The target is the DUF3237 domain-containing protein from Fulvivirga imtechensis.

Target sequence: MNESALLFEEEVRLTNVKEYGFSWERFASGKEPIPAEGLRFDIHFEGDVSGDLVAGTIKGVDYLTVRADGRLFLQLYAAITTNDGAVISVTESGINDNGHLRLNMDFHANDDRYRWLNHKHVWGLGTVNFETGEVKIKGYHR

Starting nanobody, numbered sequentially along the chain rather than by an antibody scheme: DVQLQESGGGLVQAGGSLRLSCAASGSVSSFLVMGWWRQAPGKEREFVARIDKKGTTELADSVKGRFTISIDSAENTLALQMNRLKPEDTAVYYCFAFNAQFYWGQGTQVTVSS

Every structure described here, and every gain, loss or tie, is a computed prediction rather than a measurement.

## Mutant 1: A100G

The swap A100G, in the binder's CDR3, ranks higher than the starting design. Alanine packs against target F130, whereas glycine only grazes target W24, F27, L72 and F130. The contacts alone do not explain the gain, though glycine permits backbone angles that other residues disfavor and may let the loop settle more comfortably. This mutant becomes the parent sequence, the design on which further swaps are made.

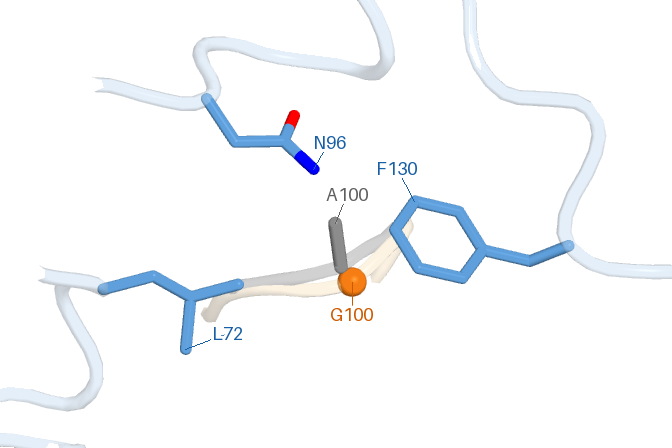
A100G near target L72, N96 and F130, with the old side chain in gray, the new in orange and target residues in blue. The close-ups each come from a single predicted structure, whose polar contacts are dashed; some don't hold up in repeat predictions, and the text doesn't count them.

## Mutant 2: F102Y

With F102Y, also in CDR3, the design outperforms the parent sequence in silico by a wide margin. Phenylalanine already packs against target F27, G30, I34 and G70 and makes a backbone-to-backbone hydrogen bond with G70. Tyrosine keeps all of this, adds hydrogen bonds to the backbone of F27 and G30, and bonds to target R71 through its own backbone.

Elsewhere, binder D1 and Y103 gain contacts with R71, W104 bonds to the backbone of target D69, and binder L32 leaves target F130. The likely lesson is that a hydroxyl can satisfy backbone groups at the edge of a hydrophobic site without sacrificing ring packing. Y102 is carried forward.

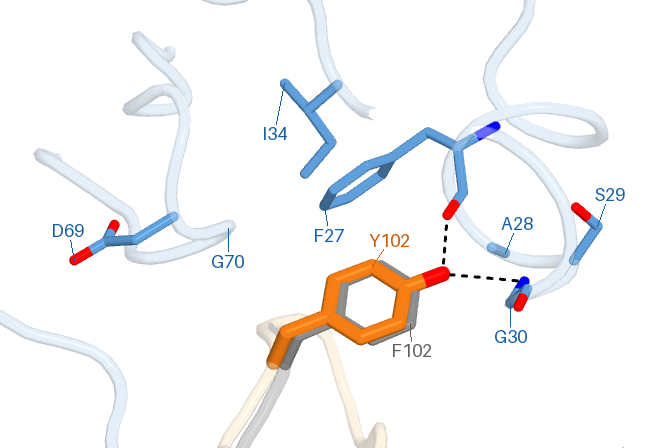
F102Y among target F27, G30, I34 and G70.

## Mutant 3: Y102R

Y102R ranks far lower than the parent sequence. Arginine still packs against target F27 and I34 and finds backbone hydrogen bonds at F27 and E32, but it loses the contacts with G30, G70 and R71. Binder D1 also loses its salt bridge to R71. A flexible, charged chain is probably a poor substitute for a flat ring here, even when it can donate hydrogen bonds.

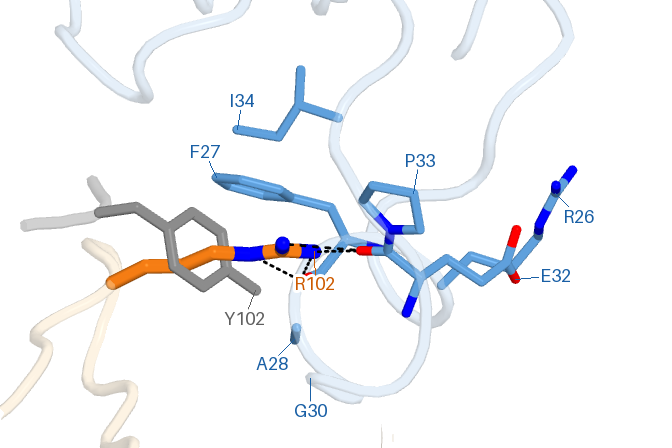
Y102R with target F27, G30, E32 and I34.

## Mutant 4: V33H

In CDR1, V33H ranks about level with the parent sequence. Valine only brushes A28 and S29 on the target's helix. Histidine makes a hydrogen bond to the A28 backbone, while binder R50 stops packing against target K31. The two changes may offset each other, and a new hydrogen bond must also pay for the water it displaces. The parent sequence keeps V33.

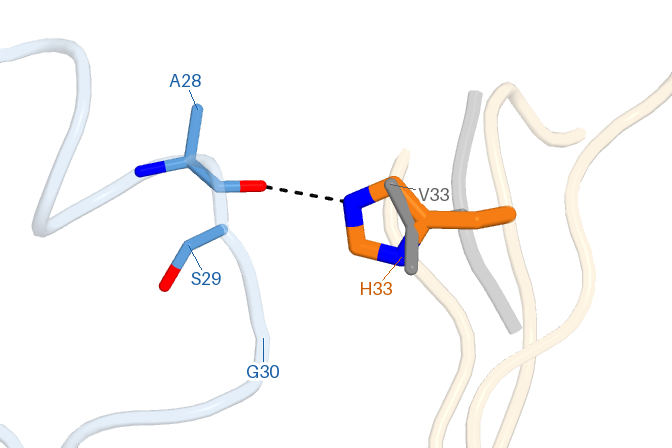
V33H beside target A28, S29 and G30.

## Mutant 5: Q101V

The CDR3 swap Q101V underperforms badly in silico. Glutamine packs against target R71 and L72 and forms hydrogen bonds to the backbone of L72 and N96, linking two strand segments. Valine is shorter, and its side chain cannot form hydrogen bonds. The mutant cannot be placed reliably on the target, so its contacts are unknown, but losing that polar link is a plausible cause.

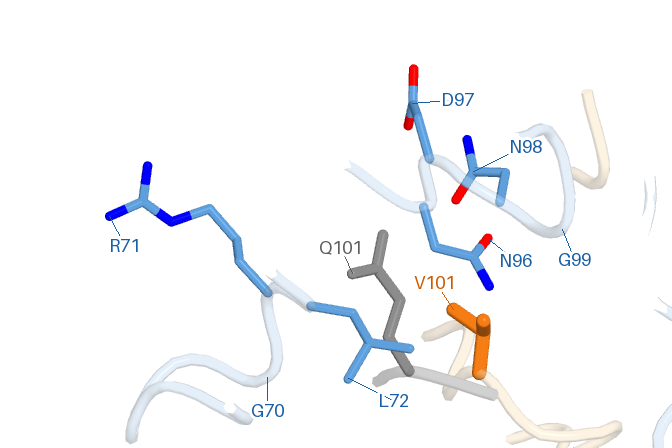
Q101V with target R71, L72 and N96.

## Mutant 6: E58D/N99Y

Together, E58D in CDR2 and N99Y in CDR3 rank higher than the parent sequence. The shorter aspartate preserves glutamate's packing and salt bridge with target K31. At binder position 99, asparagine packs against and hydrogen-bonds to target N98 alone. Tyrosine gives up those bonds but lies across target N98, G99 and F130 and bonds to the F130 backbone. Binder F31 loses its contact with N98.

The contacts change more at position 99, but this mutant cannot apportion the credit between the swaps. Both enter the parent sequence.

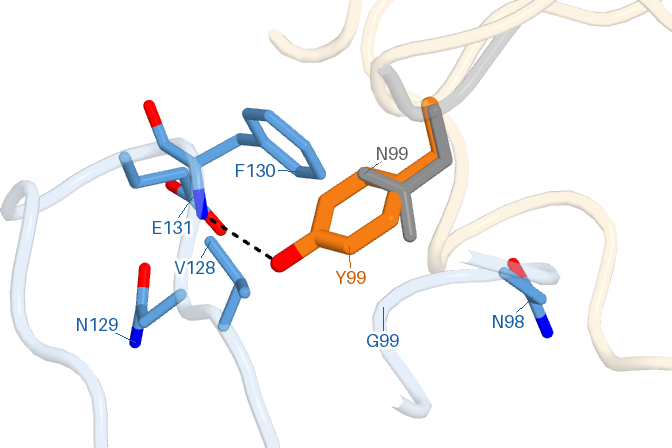
N99Y with target N98, G99 and F130.

## Mutant 7: Q101W

Q101W places the design far lower in the ranking. Tryptophan packs against target L72, N96, G99 and F130, yet it loses glutamine's two backbone hydrogen bonds and the contact with R71. Its neighbors shift too: binder Y99 trades target N98 for N129, and D1 replaces V2 against N98. Taken with the valine result, this suggests that hydrophobic surface, small or large, cannot replace a well-placed amide here.

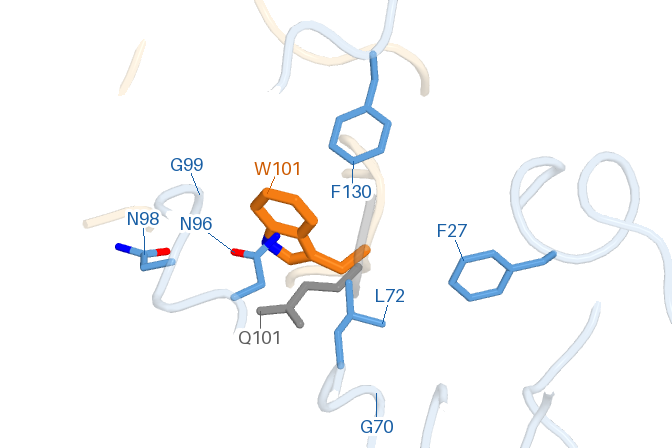
Q101W among target L72, N96, G99 and F130.

## Mutant 8: Y99L

The Y99L mutant underperforms the parent sequence in silico. Leucine still packs against target N98 and F130, but it misses target G99 and has no polar group to offer the F130 backbone. A flat ring can lie close over a glycine, which a branched aliphatic chain may do less well.

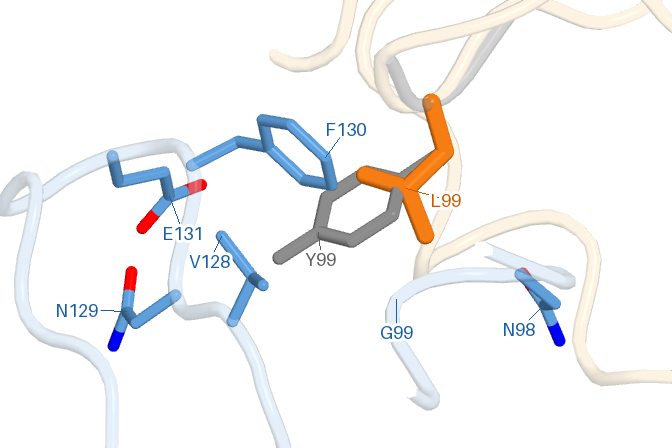
Y99L with target N98, G99 and F130.

## Mutant 9: Y99V

Putting valine at the same position, Y99V, ranks far lower than the parent sequence. Like leucine, it touches target N98 and F130 and loses both the G99 contact and the hydrogen bond. Binder L32 also moves from target E131 to F130. Valine's shorter reach and branching next to the backbone may add to the cost, although the contacts barely distinguish it from leucine.

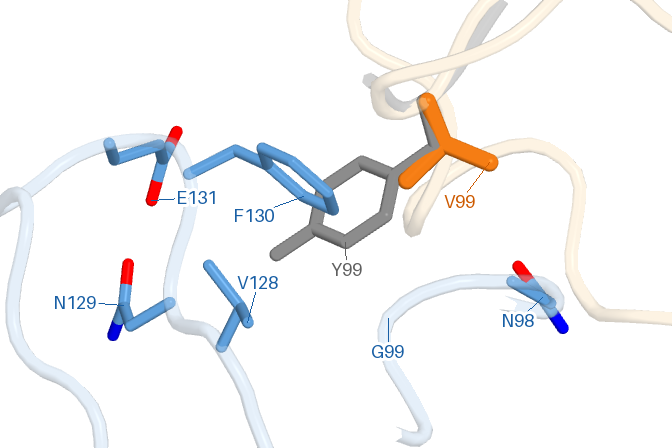
Y99V beside target N98, F130 and E131.

## Mutant 10: Y99A

Y99A underperforms by a large margin in silico. Of the three target residues that tyrosine covers, alanine reaches only N98. Binder L32 picks up a contact with target F130, but this apparently does not make up for the missing ring and hydroxyl.

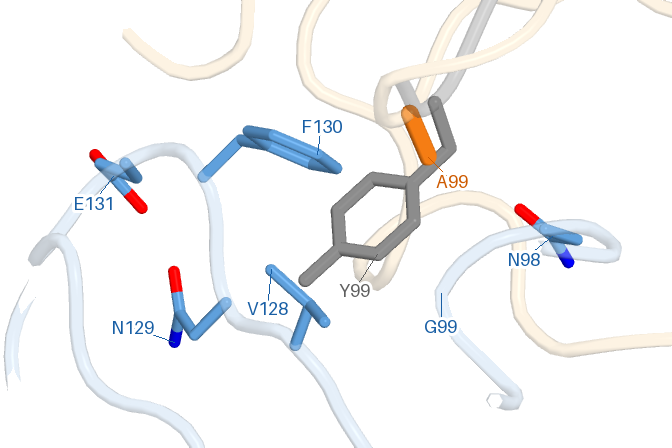
Y99A near target N98, G99 and F130.

## Mutant 11: Y99G

Y99G ranks lower than the parent sequence, though the drop is smaller than with alanine or valine. Glycine hardly reaches target N98, G99 or F130, and the surrounding contacts reorganize. Binder S30 and F31 engage N98 and L32 meets F130, while V2 leaves N98 and both L32 and K53 lose their contacts with target E131, including a salt bridge.

The penalty at this position therefore does not simply track side-chain size. Glycine's flexibility may allow CDR1 to compensate in part.

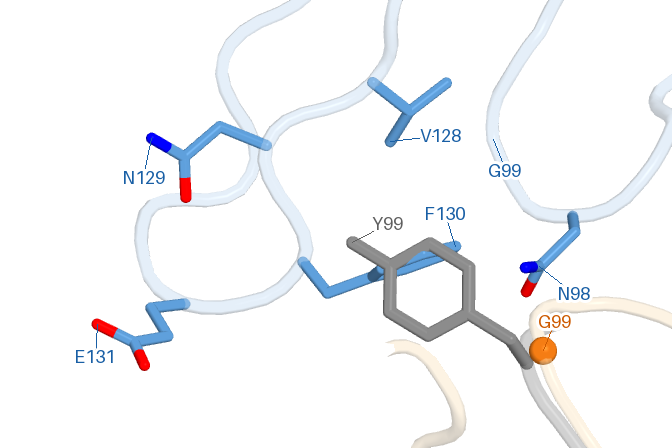
Y99G with target N98, G99, F130 and E131.

## Mutant 12: Y99N/Q101N

The double swap Y99N/Q101N underperforms in silico. Binder N99 regains its hydrogen bonds to target N98 but gives up target G99 and F130. N101, one methylene shorter than glutamine, still packs against target L72 but bonds to the backbone of N98 instead of L72 and N96. Binder Y102 also loses its packing and backbone bond with target G70. Reach may matter as much as amide chemistry, but the effects of the two swaps cannot be separated.

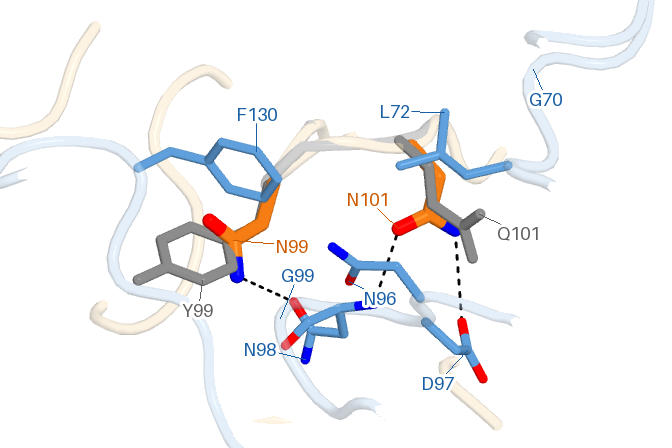
Y99N/Q101N with target G70, L72, N96, N98 and F130.

## Mutant 13: R50E/Y102D

Combining R50E in CDR2 with Y102D in CDR3 ranks far lower, and no dependable binding arrangement emerges. In the parent sequence, R50 bonds to the backbone of target S29 and packs against S29 and K31, while Y102 fills the site around F27 and I34. Carboxylates cannot donate hydrogen bonds to backbone carbonyls, and aspartate would put a charge where a ring had packed. Either swap, or both, could be responsible.

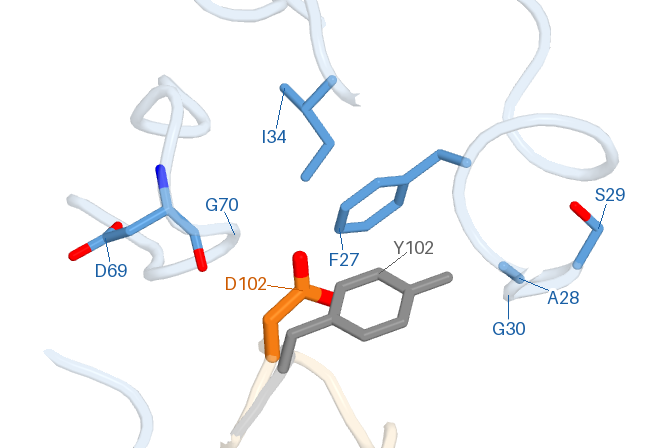
Y102D, laid onto the earlier design's pose, with target F27, G30, I34 and G70.

## Mutant 14: R50H

On its own, R50H ranks lower than the parent sequence. Histidine retains the hydrogen bond to the target S29 backbone and the contact with K31, but no longer packs against S29. Binder D58 also stops packing against K31. Arginine's long chain seems to contribute surface contact, and may help position the neighboring aspartate.

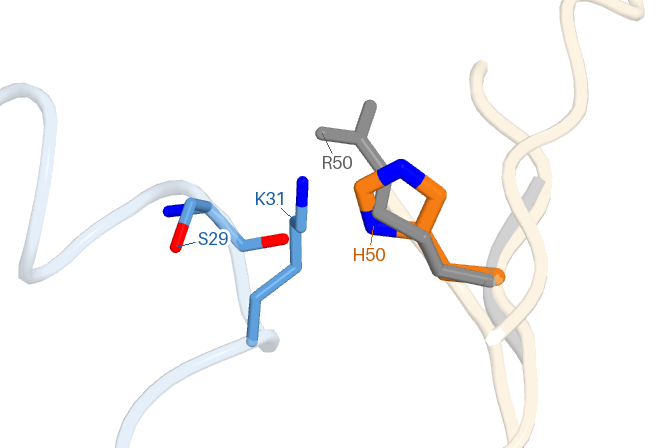
R50H with target S29 and K31.

## Mutant 15: L32R

The CDR1 swap L32R underperforms the parent sequence in silico. Leucine packs against target E131. Arginine might be expected to pair with that glutamate, but in the model it makes no such bridge and only skims target A28. An opposite charge nearby does not guarantee a salt bridge, and here a packing contact is lost with little in return.

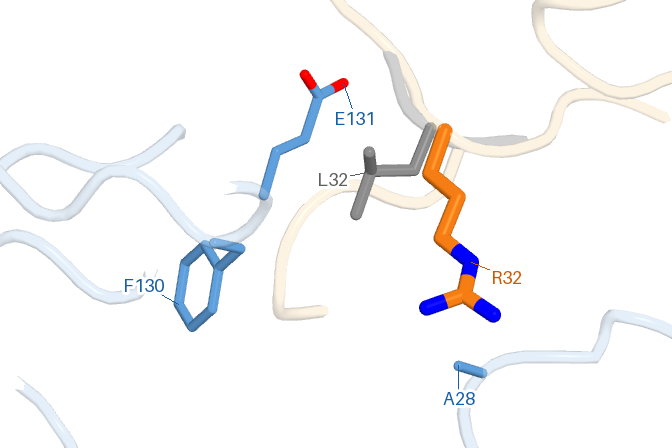
L32R near target A28, F130 and E131.

## Mutant 16: Y103G

With Y103G in CDR3, the design ranks lower. Tyrosine packs against target R71 and forms hydrogen bonds with D97 and the N98 backbone, whereas glycine keeps no consistent contact. Binder Q101 also loses its packing on R71 and its bond to the target L72 backbone, which suggests that Y103 both grips the target and braces the loop.

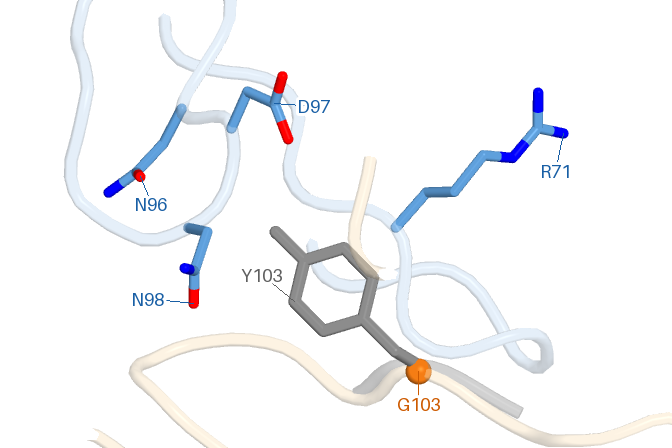
Y103G with target R71, D97 and N98.

## Mutant 17: F98V/Y102H

The CDR3 pair F98V/Y102H underperforms in silico. Binder F98 covers target F27 and A28, but valine reaches only A28. Histidine keeps much of tyrosine's role, including packing against target F27, I34 and G70 and bonds to the F27 and G70 backbone, yet it loses G30 and R71. Binder F47 also leaves target G30. Both swaps reduce coverage of the helix and the loop after it, so neither can be blamed alone.

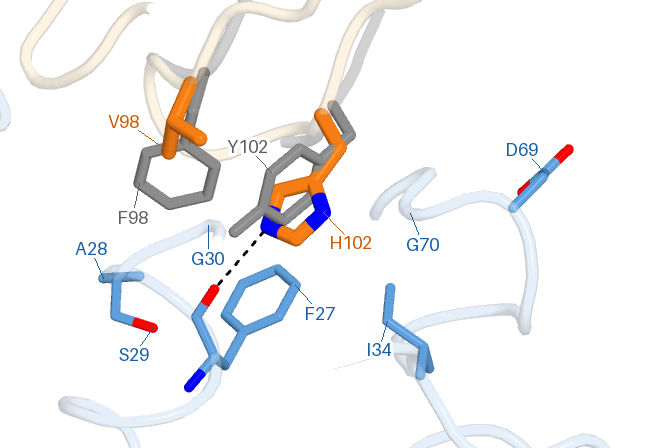
F98V/Y102H with target F27, A28, G30, I34 and G70.

## What the predictions favor

The best design overall is mutant 6, carrying E58D/N99Y/A100G/F102Y. It ranks far higher than the starting nanobody, and its interface is predicted with confidence.

Final sequence: DVQLQESGGGLVQAGGSLRLSCAASGSVSSFLVMGWWRQAPGKEREFVARIDKKGTTDLADSVKGRFTISIDSAENTLALQMNRLKPEDTAVYYCFAFYGQYYWGQGTQVTVSS

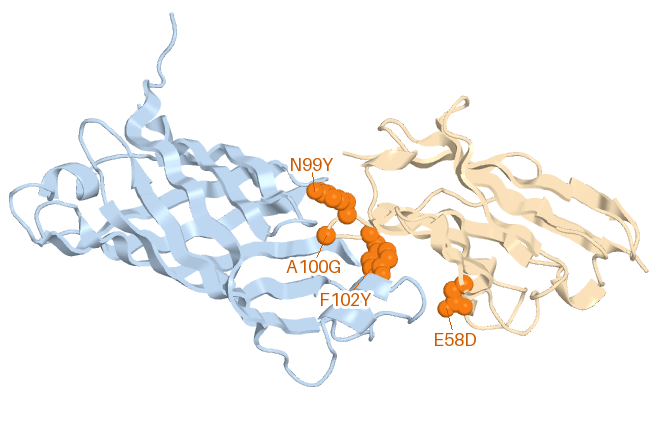
The final complex, with the target in pale blue, the binder in pale orange and side chains that differ from the start as orange spheres.

The predictions favor a CDR3 that combines ring packing with hydrogen bonds to the target's backbone. Binder position 102 does best with tyrosine, set among target F27, G30, I34 and G70. Position 99 prefers tyrosine across target N98, G99 and F130, and Y103 covers R71, D97 and N98. Between these rings, glycine is favored over alanine at 100, and glutamine at 101 reaches the backbone of target L72 and N96.

Around this core, binder W37, F47, F96 and F98 cover the target from F27 to P33, although none is tested alone. Arginine at binder position 50 meets target S29, an acidic residue at 58 pairs with K31, and L32 and K53 meet E131.

The predictions argue against charged residues at 102, hydrophobic replacements at 101, aliphatic residues or glycine at 99, removing the ring at 103, histidine at 50 and arginine at 32. Extra contacts are not reliably favored in themselves, especially when they displace the hydrogen bonds that tie CDR3 to the target's backbone.